The target was a phosphatase from Streptomyces, possibly a single domain of the enzyme. The site combined a helical patch with neighbouring loops, and the binder was a nanobody (VHH).

Target sequence: MEHRTGDLFTADDVDALAHGCNCAGAMGRGIAVEFRRRWPDMYREYRARCLDGRLTEGGLFPWRAPDGLMVYNLGTQAHWRTPATLAAVTSAVGTMLEHAHQHGVRRIALPKIAAGHGGLAWPDVESAIDGITRPDGVRLIVYTLGES

Starting nanobody: EVQLVESGGGLVQPGGSLRLSCAASGRTFSEYVLAWYRQAPGKGRELVAGILPNGRAFYADSVKGRFTISRDNAKNTLYLQMNSLRPEDTAVYYCVAELFRDDDDDDDDGGIISYWGQGTLVTVSS

Predicted structure:
């Protein structure tokens, strides 16, 4: 997995952004706030999918912005007050990797998913993601906000 | 606005069962995430179980397999079936209705609007 310091929203060499979300329909904390503010139509569809059961733990909601950028919403938590699980992370990321391969998405930027508000230790999450068989031509780039 | 009244609390021996009910008045439950929270003496409030409008339930690890949440939207009622009760389950149990509104820009809770009942006491003791 490639690592970068910086704001993933400024990445200009990626085909997609991904982030972890709960499956109860709120993007109210952490990086999810910026995803909702940037793409309100995505958020409305995400909420509908949570509430009608089309997005559940371990699931994936891919959404394509009008400019062609793919946004991957990874169902890592059942509710905003329950922790993420490694099983949900592994399932959601695996599904994302297959979707990306099938749709020509080559470079995906993501934060340290499931670690902050998700409650998991990032080394455990990184090890779980590194253990997934990755399709040829799909690359993950993890962004960490820098000092400054 | 939603008003919530819990019932069904009481004293029960370890290993016993209780069923909590929560009746809503005012608005209907149909768009809310419904939940039970509890607060034991000297501790903070914690999520016990929740249920989405479509009936999908989720549970704290400490109660999985012992507690079952359900909702009846036609009756505006939320239930918690509590089996195999332990002394550690002793707490005041709160019925909660939660709604996320994305038009609340200054809320540290990320736009979650919560309505809380007054609570019902469950005591598990010999």
């Amino acid at each position: 997995m490639e690592h970068r310091t910086g704001d993933l929203f400024t990445a200009d060499d990626v085909d997609a952004l991904a982030h972890g979300c709960n499956c109860a329909g709120a993007m109210g904390r952490g990086i999810a706030v910026e995803f909702r503010r940037r793409w309100p139509d995505m958020y409305r569809e995400y909420r509908a999918r949570c509430l009608d059961g089309r997005l559940t733990e371990g699931g994936l909601f891919p959404w394509r912005a009008p400019d062609g950028l793919m946004v991957y919403n990874l169902g890592t938590q059942a509710h905003w007050r329950t922790p993420a699980t490694l099983a949900a992370v592994t399932s959601a990321v695996g599904t994302m990797l297959e979707h990306a391969h099938q749709h020509g998405v080559r470079r995906i930027a993501l934060p340290k998913i499931a670690a902050g508000h998700g409650g998991l230790a990032w080394p455990d999450v990184e090890s779980a993601i590194d253990g997934i068989t990755r399709p040829d031509g799909v690359r993950l780039i993890v962004y960490t906000l820098g000092e400054s | 606005e939603v008003q919530l009244v819990e019932s069904g609390g009481g004293l029960v021996q370890p290993g016993g069962s209780l069923r909590l009910s929560c009746a809503a008045s005012g608005r209907t439950f149909s768009e809310y995430v419904l939940a039970w929270y509890r607060q034991a003496p000297g501790k903070g409030r914690e999520l016990v179980a929740g249920i989405l409008p479509n009936g999908r339930a989720f549970y704290a690890d400490s109660v999985k397999g012992r507690f079952t949440i359900s909702r009846d939207n036609a009756k505006n009622t939320l239930y918690l079936q509590m089996n195999s009760l332990r002394p550690e389950d002793t707490a005041v149990y709160y019925c909660v209705a939660e709604l996320f509104r994305d038009d609340d820009d200054d809320d540290d809770d990320g736009g979650i609007i919560s309505y809380w009942g007054q609570g019902t006491l469950v005591t598990v003791s010999s």

Residues are numbered sequentially along each chain, not by an antibody scheme. All structures were computed rather than measured, and each outcome reflects how a prediction model scored the variant's interface.

In the starting model, the nanobody's CDR2 loop lay against target Ala24, Leu51 and Asp52 and reached His79. CDR3 met the target at Ala26 to Gly28, Arg36, Tyr43, His79 and Trp80, while framework Tyr37 hydrogen-bonded to target Arg81. Each step made replacements in the best nanobody so far, called the incumbent.

## Step 1: Asn54Tyr

Asn54Tyr in CDR2 was predicted to boost binding, and the variant became the incumbent. Asparagine had rested against target Leu51 and Asp52; tyrosine kept these contacts and extended to Gly53. Its broad ring probably covered the end of this helix more fully, although binder Asp102 lost contact with target Arg36.

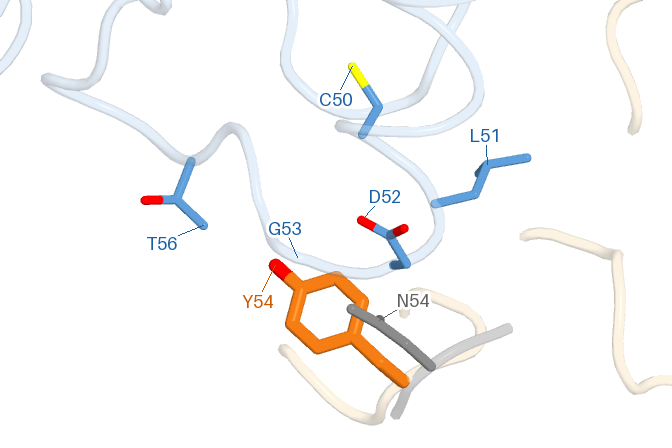
Asn54Tyr, with the old side chain in gray, the new one in orange, and target residues including Leu51, Asp52 and Gly53 in blue. In every panel, a dashed line is a polar contact in that particular model; the text follows the consensus of the predictions, so the two can differ.

## Step 2: Glu31Ala

Glu31Ala in CDR1 scored level with the incumbent and was not kept. Glutamate had only grazed target Leu51, and alanine made no lasting contact, suggesting that the acidic side chain contributed little.

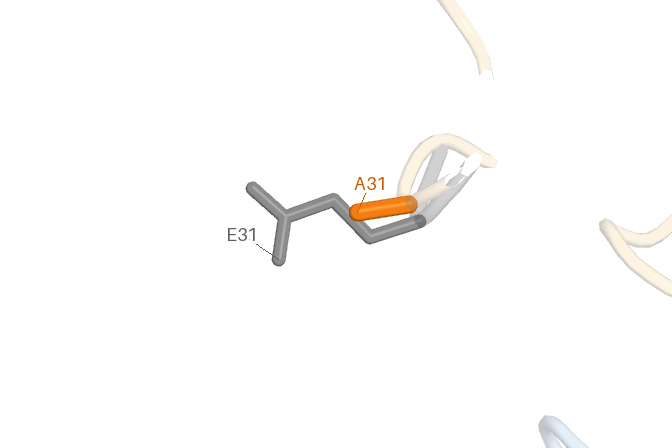
Glu31Ala, with no target residue near enough to be drawn.

## Step 3: Val33Gln, Tyr54Pro, Glu98Tyr

Together, Val33Gln, Tyr54Pro and Glu98Tyr scored far below the incumbent and were discarded. Binder Gln33 gained hydrogen bonds to target His79 and the Ala24 backbone, but Tyr98 lacked glutamate's bond to His79, and Pro54 gave up nearly all of tyrosine's packing. The nanobody shifted, separating its Tyr37 from target Arg81. The new bonds apparently could not offset these losses, though no single replacement could be blamed.

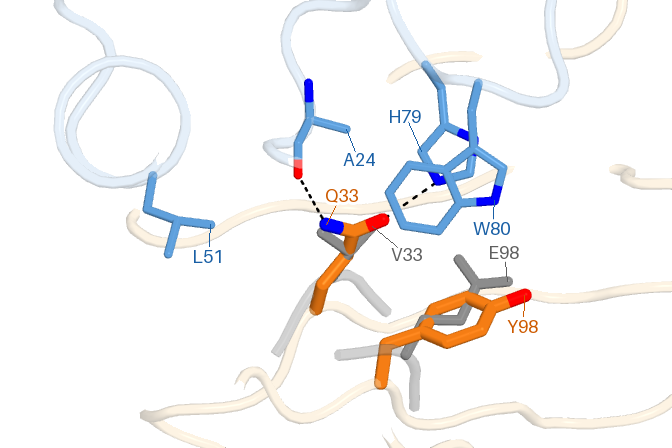
Val33Gln and Glu98Tyr beside target Ala24, Leu51, His79 and Trp80.

## Step 4: Phe58Trp

Predicted affinity decreased with Phe58Trp in CDR2, so phenylalanine stayed. Both rings lay against target Ala78 and His79, but tryptophan missed Thr82. Binder Glu98 also exchanged its hydrogen bond to target His79 for a salt bridge to Arg81, from which framework Leu47 withdrew. The larger ring may have disturbed the fit around this target loop.

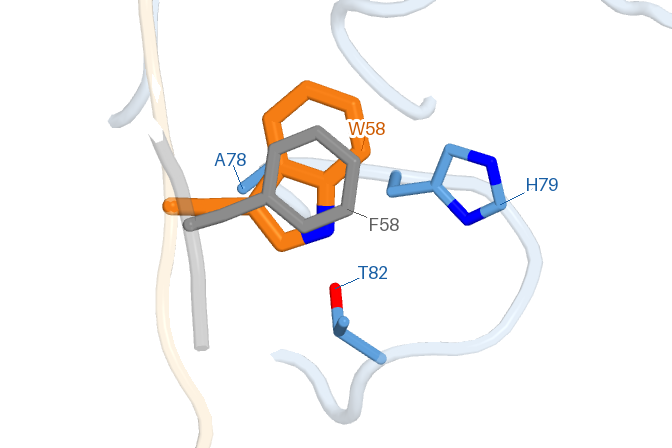
Phe58Trp beside target Ala78, His79 and Thr82.

## Step 5: Gly110Asp

Gly110Asp in CDR3 left predicted binding essentially unchanged and was set aside. Glycine had brushed target Gly28, and aspartate only skimmed Gly28 and Arg29. Bringing opposite charges near each other did not produce a salt bridge here.

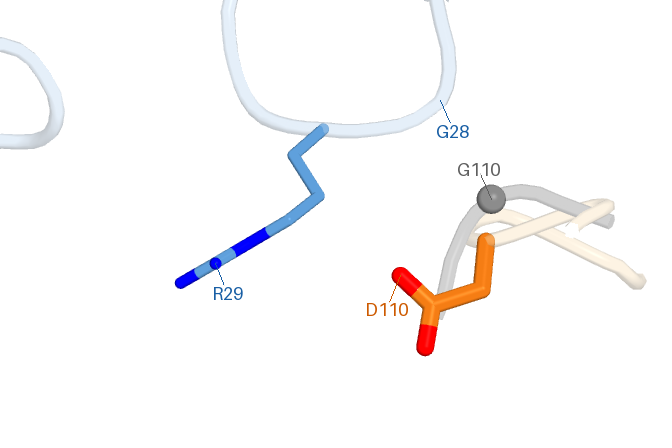
Gly110Asp near target Gly28 and Arg29.

## Step 6: Tyr54Asn, Phe58Asn, Phe100Leu

The combination of Tyr54Asn, Phe58Asn and Phe100Leu was far inferior by the score and was dropped. It removed aromatic rings from the target patches around Leu51, His79 and Tyr43, respectively. The nanobody could no longer be placed reliably, so its new contacts were unknown. Losing so much packing surface at once was a plausible cause.

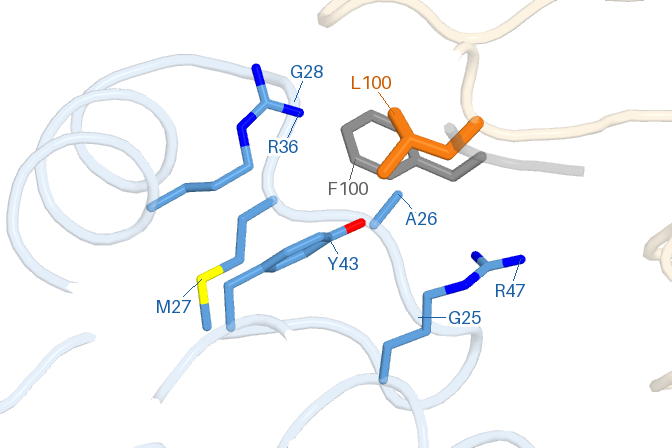
Phe100Leu with target Gly25 to Gly28, Arg36, Tyr43 and Arg47.

## Step 7: Glu31Leu, Gly110Tyr, Ile112Val

With Glu31Leu, Gly110Tyr and Ile112Val, the score hardly moved, and the incumbent remained. Binder Leu31 found no stable partner, Tyr110 settled against target Gly28, and Val112 preserved the contact with target Trp80. Meanwhile, binder Phe100 traded target Met27, Gly28 and Arg36 for Gly25, Arg47 and Leu51. Packing seemed to have been redistributed without net benefit.

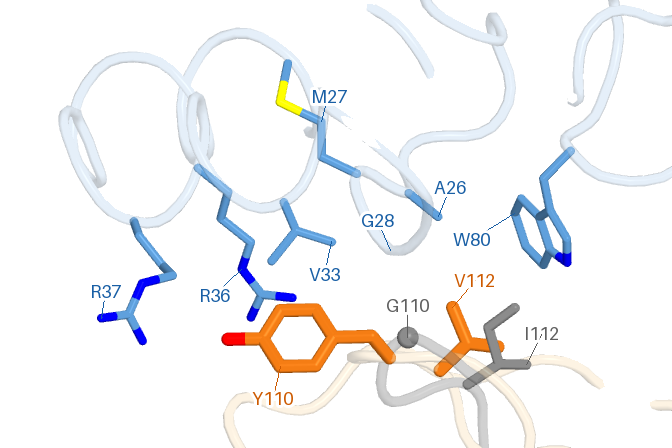
Gly110Tyr and Ile112Val with target residues including Ala26, Gly28, Arg36 and Trp80.

## Step 8: Glu31Ala, Phe100Val, Arg101Thr

Glu31Ala, Phe100Val and Arg101Thr together increased predicted affinity, and all three were carried forward. Binder Phe100 had spread across target Ala26 to Gly28, Arg36 and Tyr43. The smaller valine nestled against target Gly25, Ala26 and Trp80, with a backbone hydrogen bond to Arg47. Binder Thr101 made a backbone hydrogen bond to target Tyr43, where arginine had had no steady partner, and binder Gly110 gained another to target Arg36.

The compact, beta-branched residues may have let the CDR3 main chain approach more closely. Ala31 made no lasting contact and had been neutral alone, which pointed to the CDR3 pair without separating their effects. The gain came despite the loss of binder Tyr37's hydrogen bond to target Arg81.

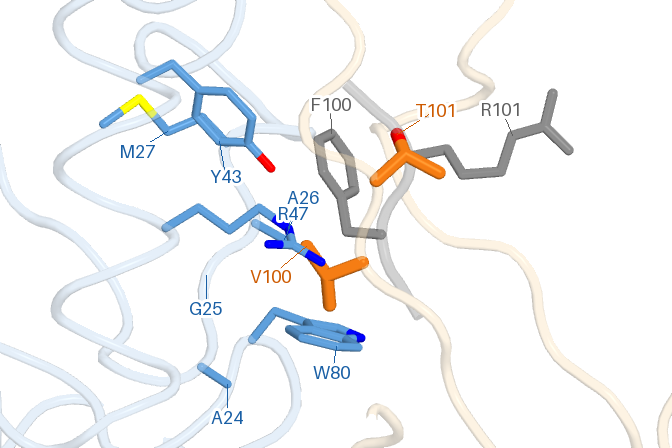
Phe100Val and Arg101Thr with target residues including Gly25, Ala26, Tyr43, Arg47 and Trp80.

## Step 9: Gly110Asp

Tried on the new incumbent, Gly110Asp again scored about the same and was not adopted. This time aspartate lay against target Gly28 and formed a salt bridge with Arg29, but glycine's backbone hydrogen bond to target Arg36 disappeared. The gain and loss may have cancelled.

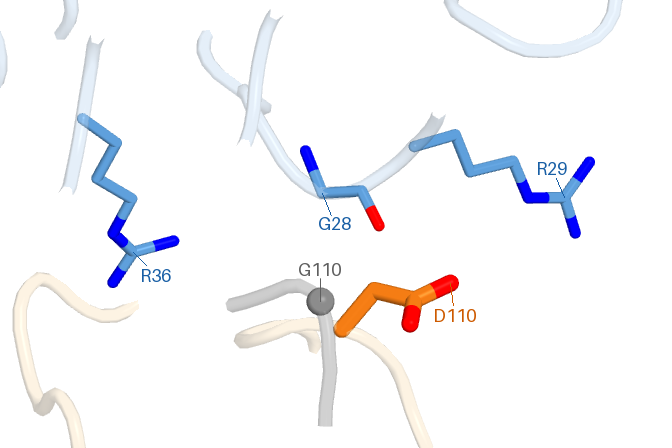
Gly110Asp near target Gly28, Arg29 and Arg36.

## Step 10: Ile112Val

Ile112Val in CDR3 made no appreciable difference to the score, and isoleucine was retained. Valine, shorter by one carbon, still reached target Trp80 but no longer Ala26, so the latter contact appeared dispensable.

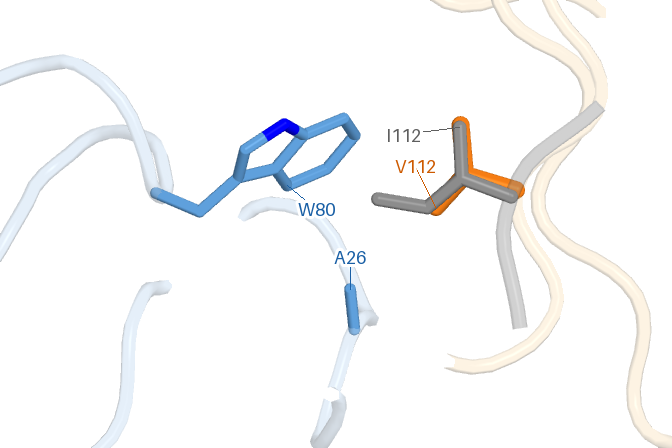
Ile112Val beside target Ala26 and Trp80.

## Step 11: Leu52Phe, Arg56Lys, Val100Met

Leu52Phe, Arg56Lys and Val100Met were jointly predicted to diminish binding and were rejected. Binder Phe52 touched target Cys23 as well as Ala24. Met100 kept the backbone bond to target Arg47 but lost Trp80. Binder Arg56 had leaned on target Thr56 and formed a salt bridge with Glu57, whereas lysine scarcely reached Thr56. Preserving charge may not have made up for arginine's longer reach and forked tip, although that replacement was not tested alone.

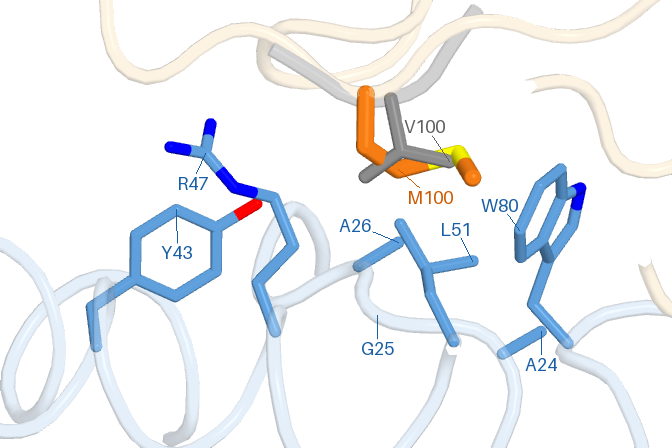
Val100Met with target residues including Gly25, Ala26, Arg47 and Trp80.

## Step 12: Tyr54Ile, Thr101Ile, Asp108Ile

The variant bearing Tyr54Ile, Thr101Ile and Asp108Ile scored below the incumbent and was not kept. Binder Ile101 maintained the backbone bond to target Tyr43, and position 108 remained without a steady partner. Ile54 touched target Asp52 but lost Leu51 and Gly53, while binder Arg56 lost its salt bridge to target Glu57. The contacts thus suggested that the cost lay in CDR2.

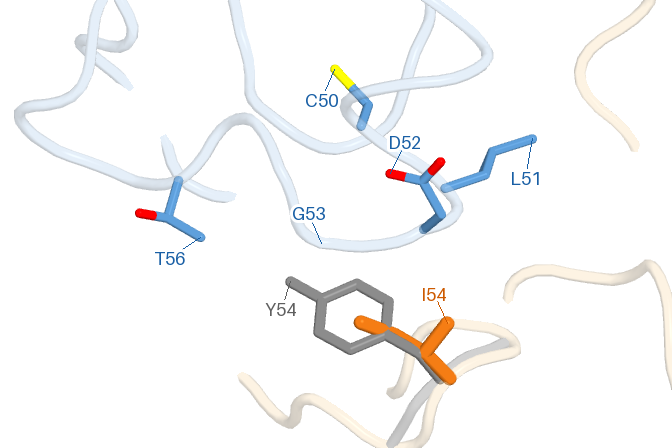
Tyr54Ile beside target Cys50 to Gly53 and Thr56.

## Step 13: Leu52Glu, Asp108Ser, Ile112Tyr

After Leu52Glu, Asp108Ser and Ile112Tyr, predicted affinity decreased sharply, and the incumbent stood. No dependable arrangement of the complex emerged, so contacts could not explain the result. Possibly a charge was poorly tolerated where leucine had covered target Ala24, or tyrosine was too bulky for isoleucine's place beside target Ala26 and Trp80.

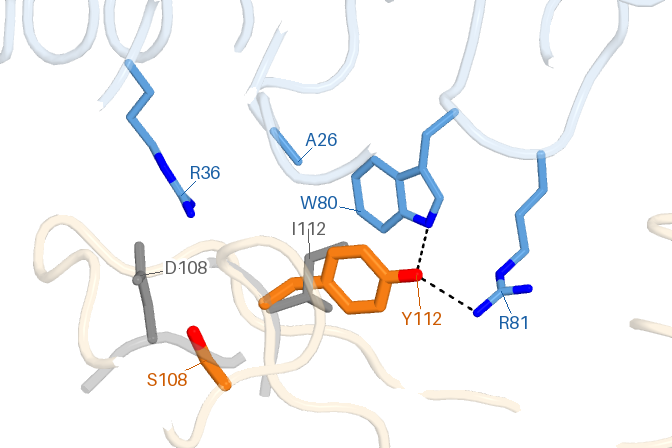
Ile112Tyr and Asp108Ser with target Ala26, Arg36, Trp80 and Arg81.

## Step 14: Thr28Gly, Val33Ile, Ser114Glu

The design with Thr28Gly, Val33Ile and Ser114Glu was superior by the score and became the incumbent. In CDR1, Val33 had made only glancing contacts, whereas isoleucine fitted against target Ala24, Leu51 and Trp80. In CDR3, Glu114 formed a salt bridge with target Arg81, where serine had made no steady contact. Binder position 28 engaged the target neither before nor after. Filling a hydrophobic gap and pairing a charge were both plausible contributions, but they were not separated.

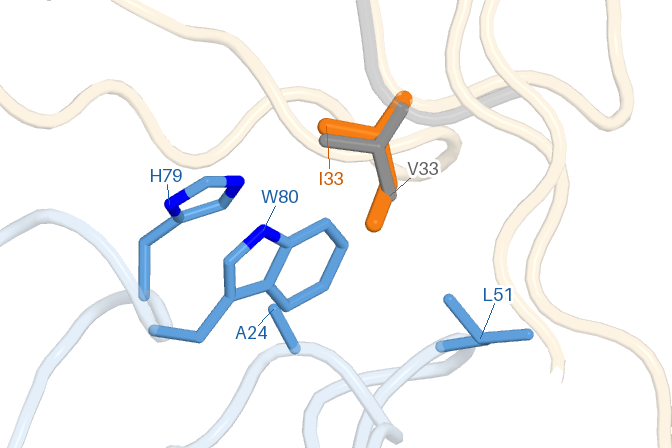
Val33Ile among target Ala24, Leu51, His79 and Trp80.

## Step 15: Tyr54Asn, Gly110Asp, Ile112Val

Combining Tyr54Asn, Gly110Asp and Ile112Val was predicted to diminish binding, so none was retained. Binder Asn54 lost target Leu51 and Gly53, Asp110 lost the backbone bond to target Arg36, and Val112 lost target Ala26. Nearby, binder Leu52 left target Ala24, and binder Arg56 swapped its salt bridge for hydrogen bonds to the target backbone. Because the other two replacements had each been neutral earlier, removing tyrosine was the likeliest cause.

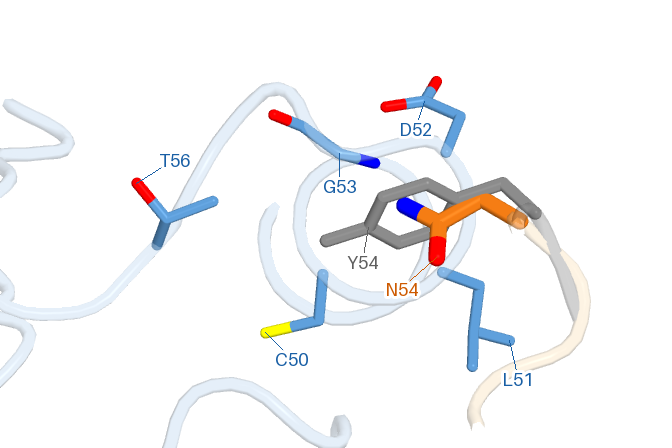
Tyr54Asn beside target Cys50 to Gly53 and Thr56.

## Step 16: Ile112Val

On its own, Ile112Val scored on a par with the incumbent and was not adopted. Valine again held target Trp80 and released Ala26, while binder Val100 moved its packing from target Ala26 to Arg47. This corner seemed to tolerate a small loss of volume.

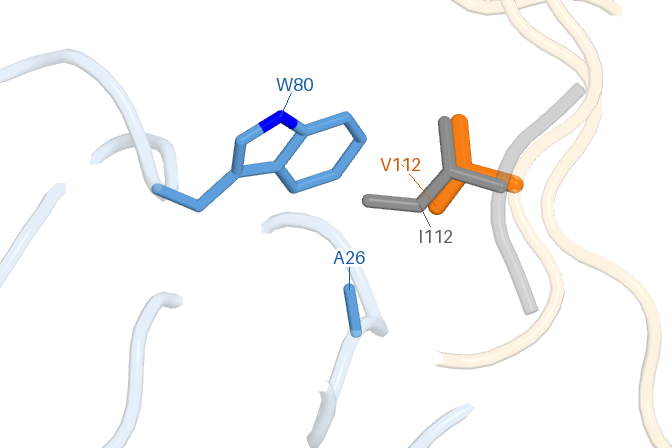
Ile112Val with target Ala26 and Trp80.

## The resulting design

The best design came from step 14 and scored far above the starting nanobody, with a confidently predicted interface. It carried Thr28Gly, Glu31Ala, Val33Ile, Asn54Tyr, Phe100Val, Arg101Thr and Ser114Glu.

Final nanobody: EVQLVESGGGLVQPGGSLRLSCAASGRGFSAYILAWYRQAPGKGRELVAGILPYGRAFYADSVKGRFTISRDNAKNTLYLQMNSLRPEDTAVYYCVAELVTDDDDDDDDGGIIEYWGQGTLVTVSS

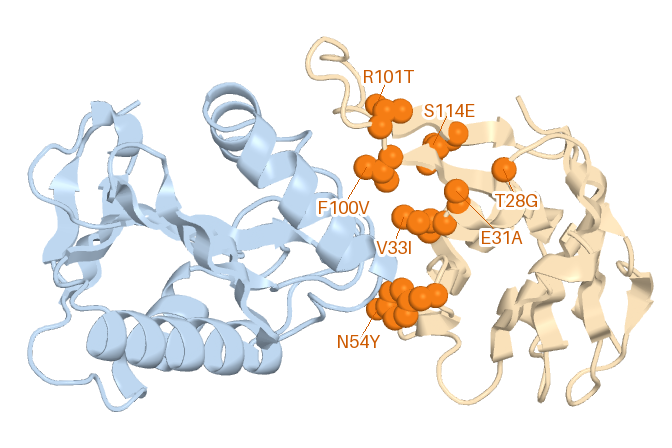
The final complex, with the target in pale blue, the nanobody in pale orange, and side chains that differ from the start as orange spheres.

The predictions favored a hydrophobic centre of moderately sized side chains: binder Ile33, Leu52, Val100 and isoleucine or valine at 112, set against target Ala24 to Ala26, Leu51 and Trp80. Aromatic rings flanked it, with binder Tyr54 over target Leu51 to Gly53 and binder Phe58 against target Ala78 and His79. These two preferences had the most direct support, from single replacements.

Around that centre, the favored design paired binder Arg56 with target Glu57, and gathered binder Tyr37, Glu98 and Glu114 around target Arg81, with Glu98 also bonding to His79. Compact residues at binder positions 100 and 101 accompanied backbone hydrogen bonds to target Arg47 and Tyr43. The replacements tried at binder positions 31 and 110 offered no evident benefit.

The predictions argued against removing the ring at binder position 54 or enlarging the one at 58. With less certainty, because the replacements came in groups, they also disfavored a charge at 52, lysine at 56, tyrosine at 98 or 112, and stripping several aromatic contacts at once.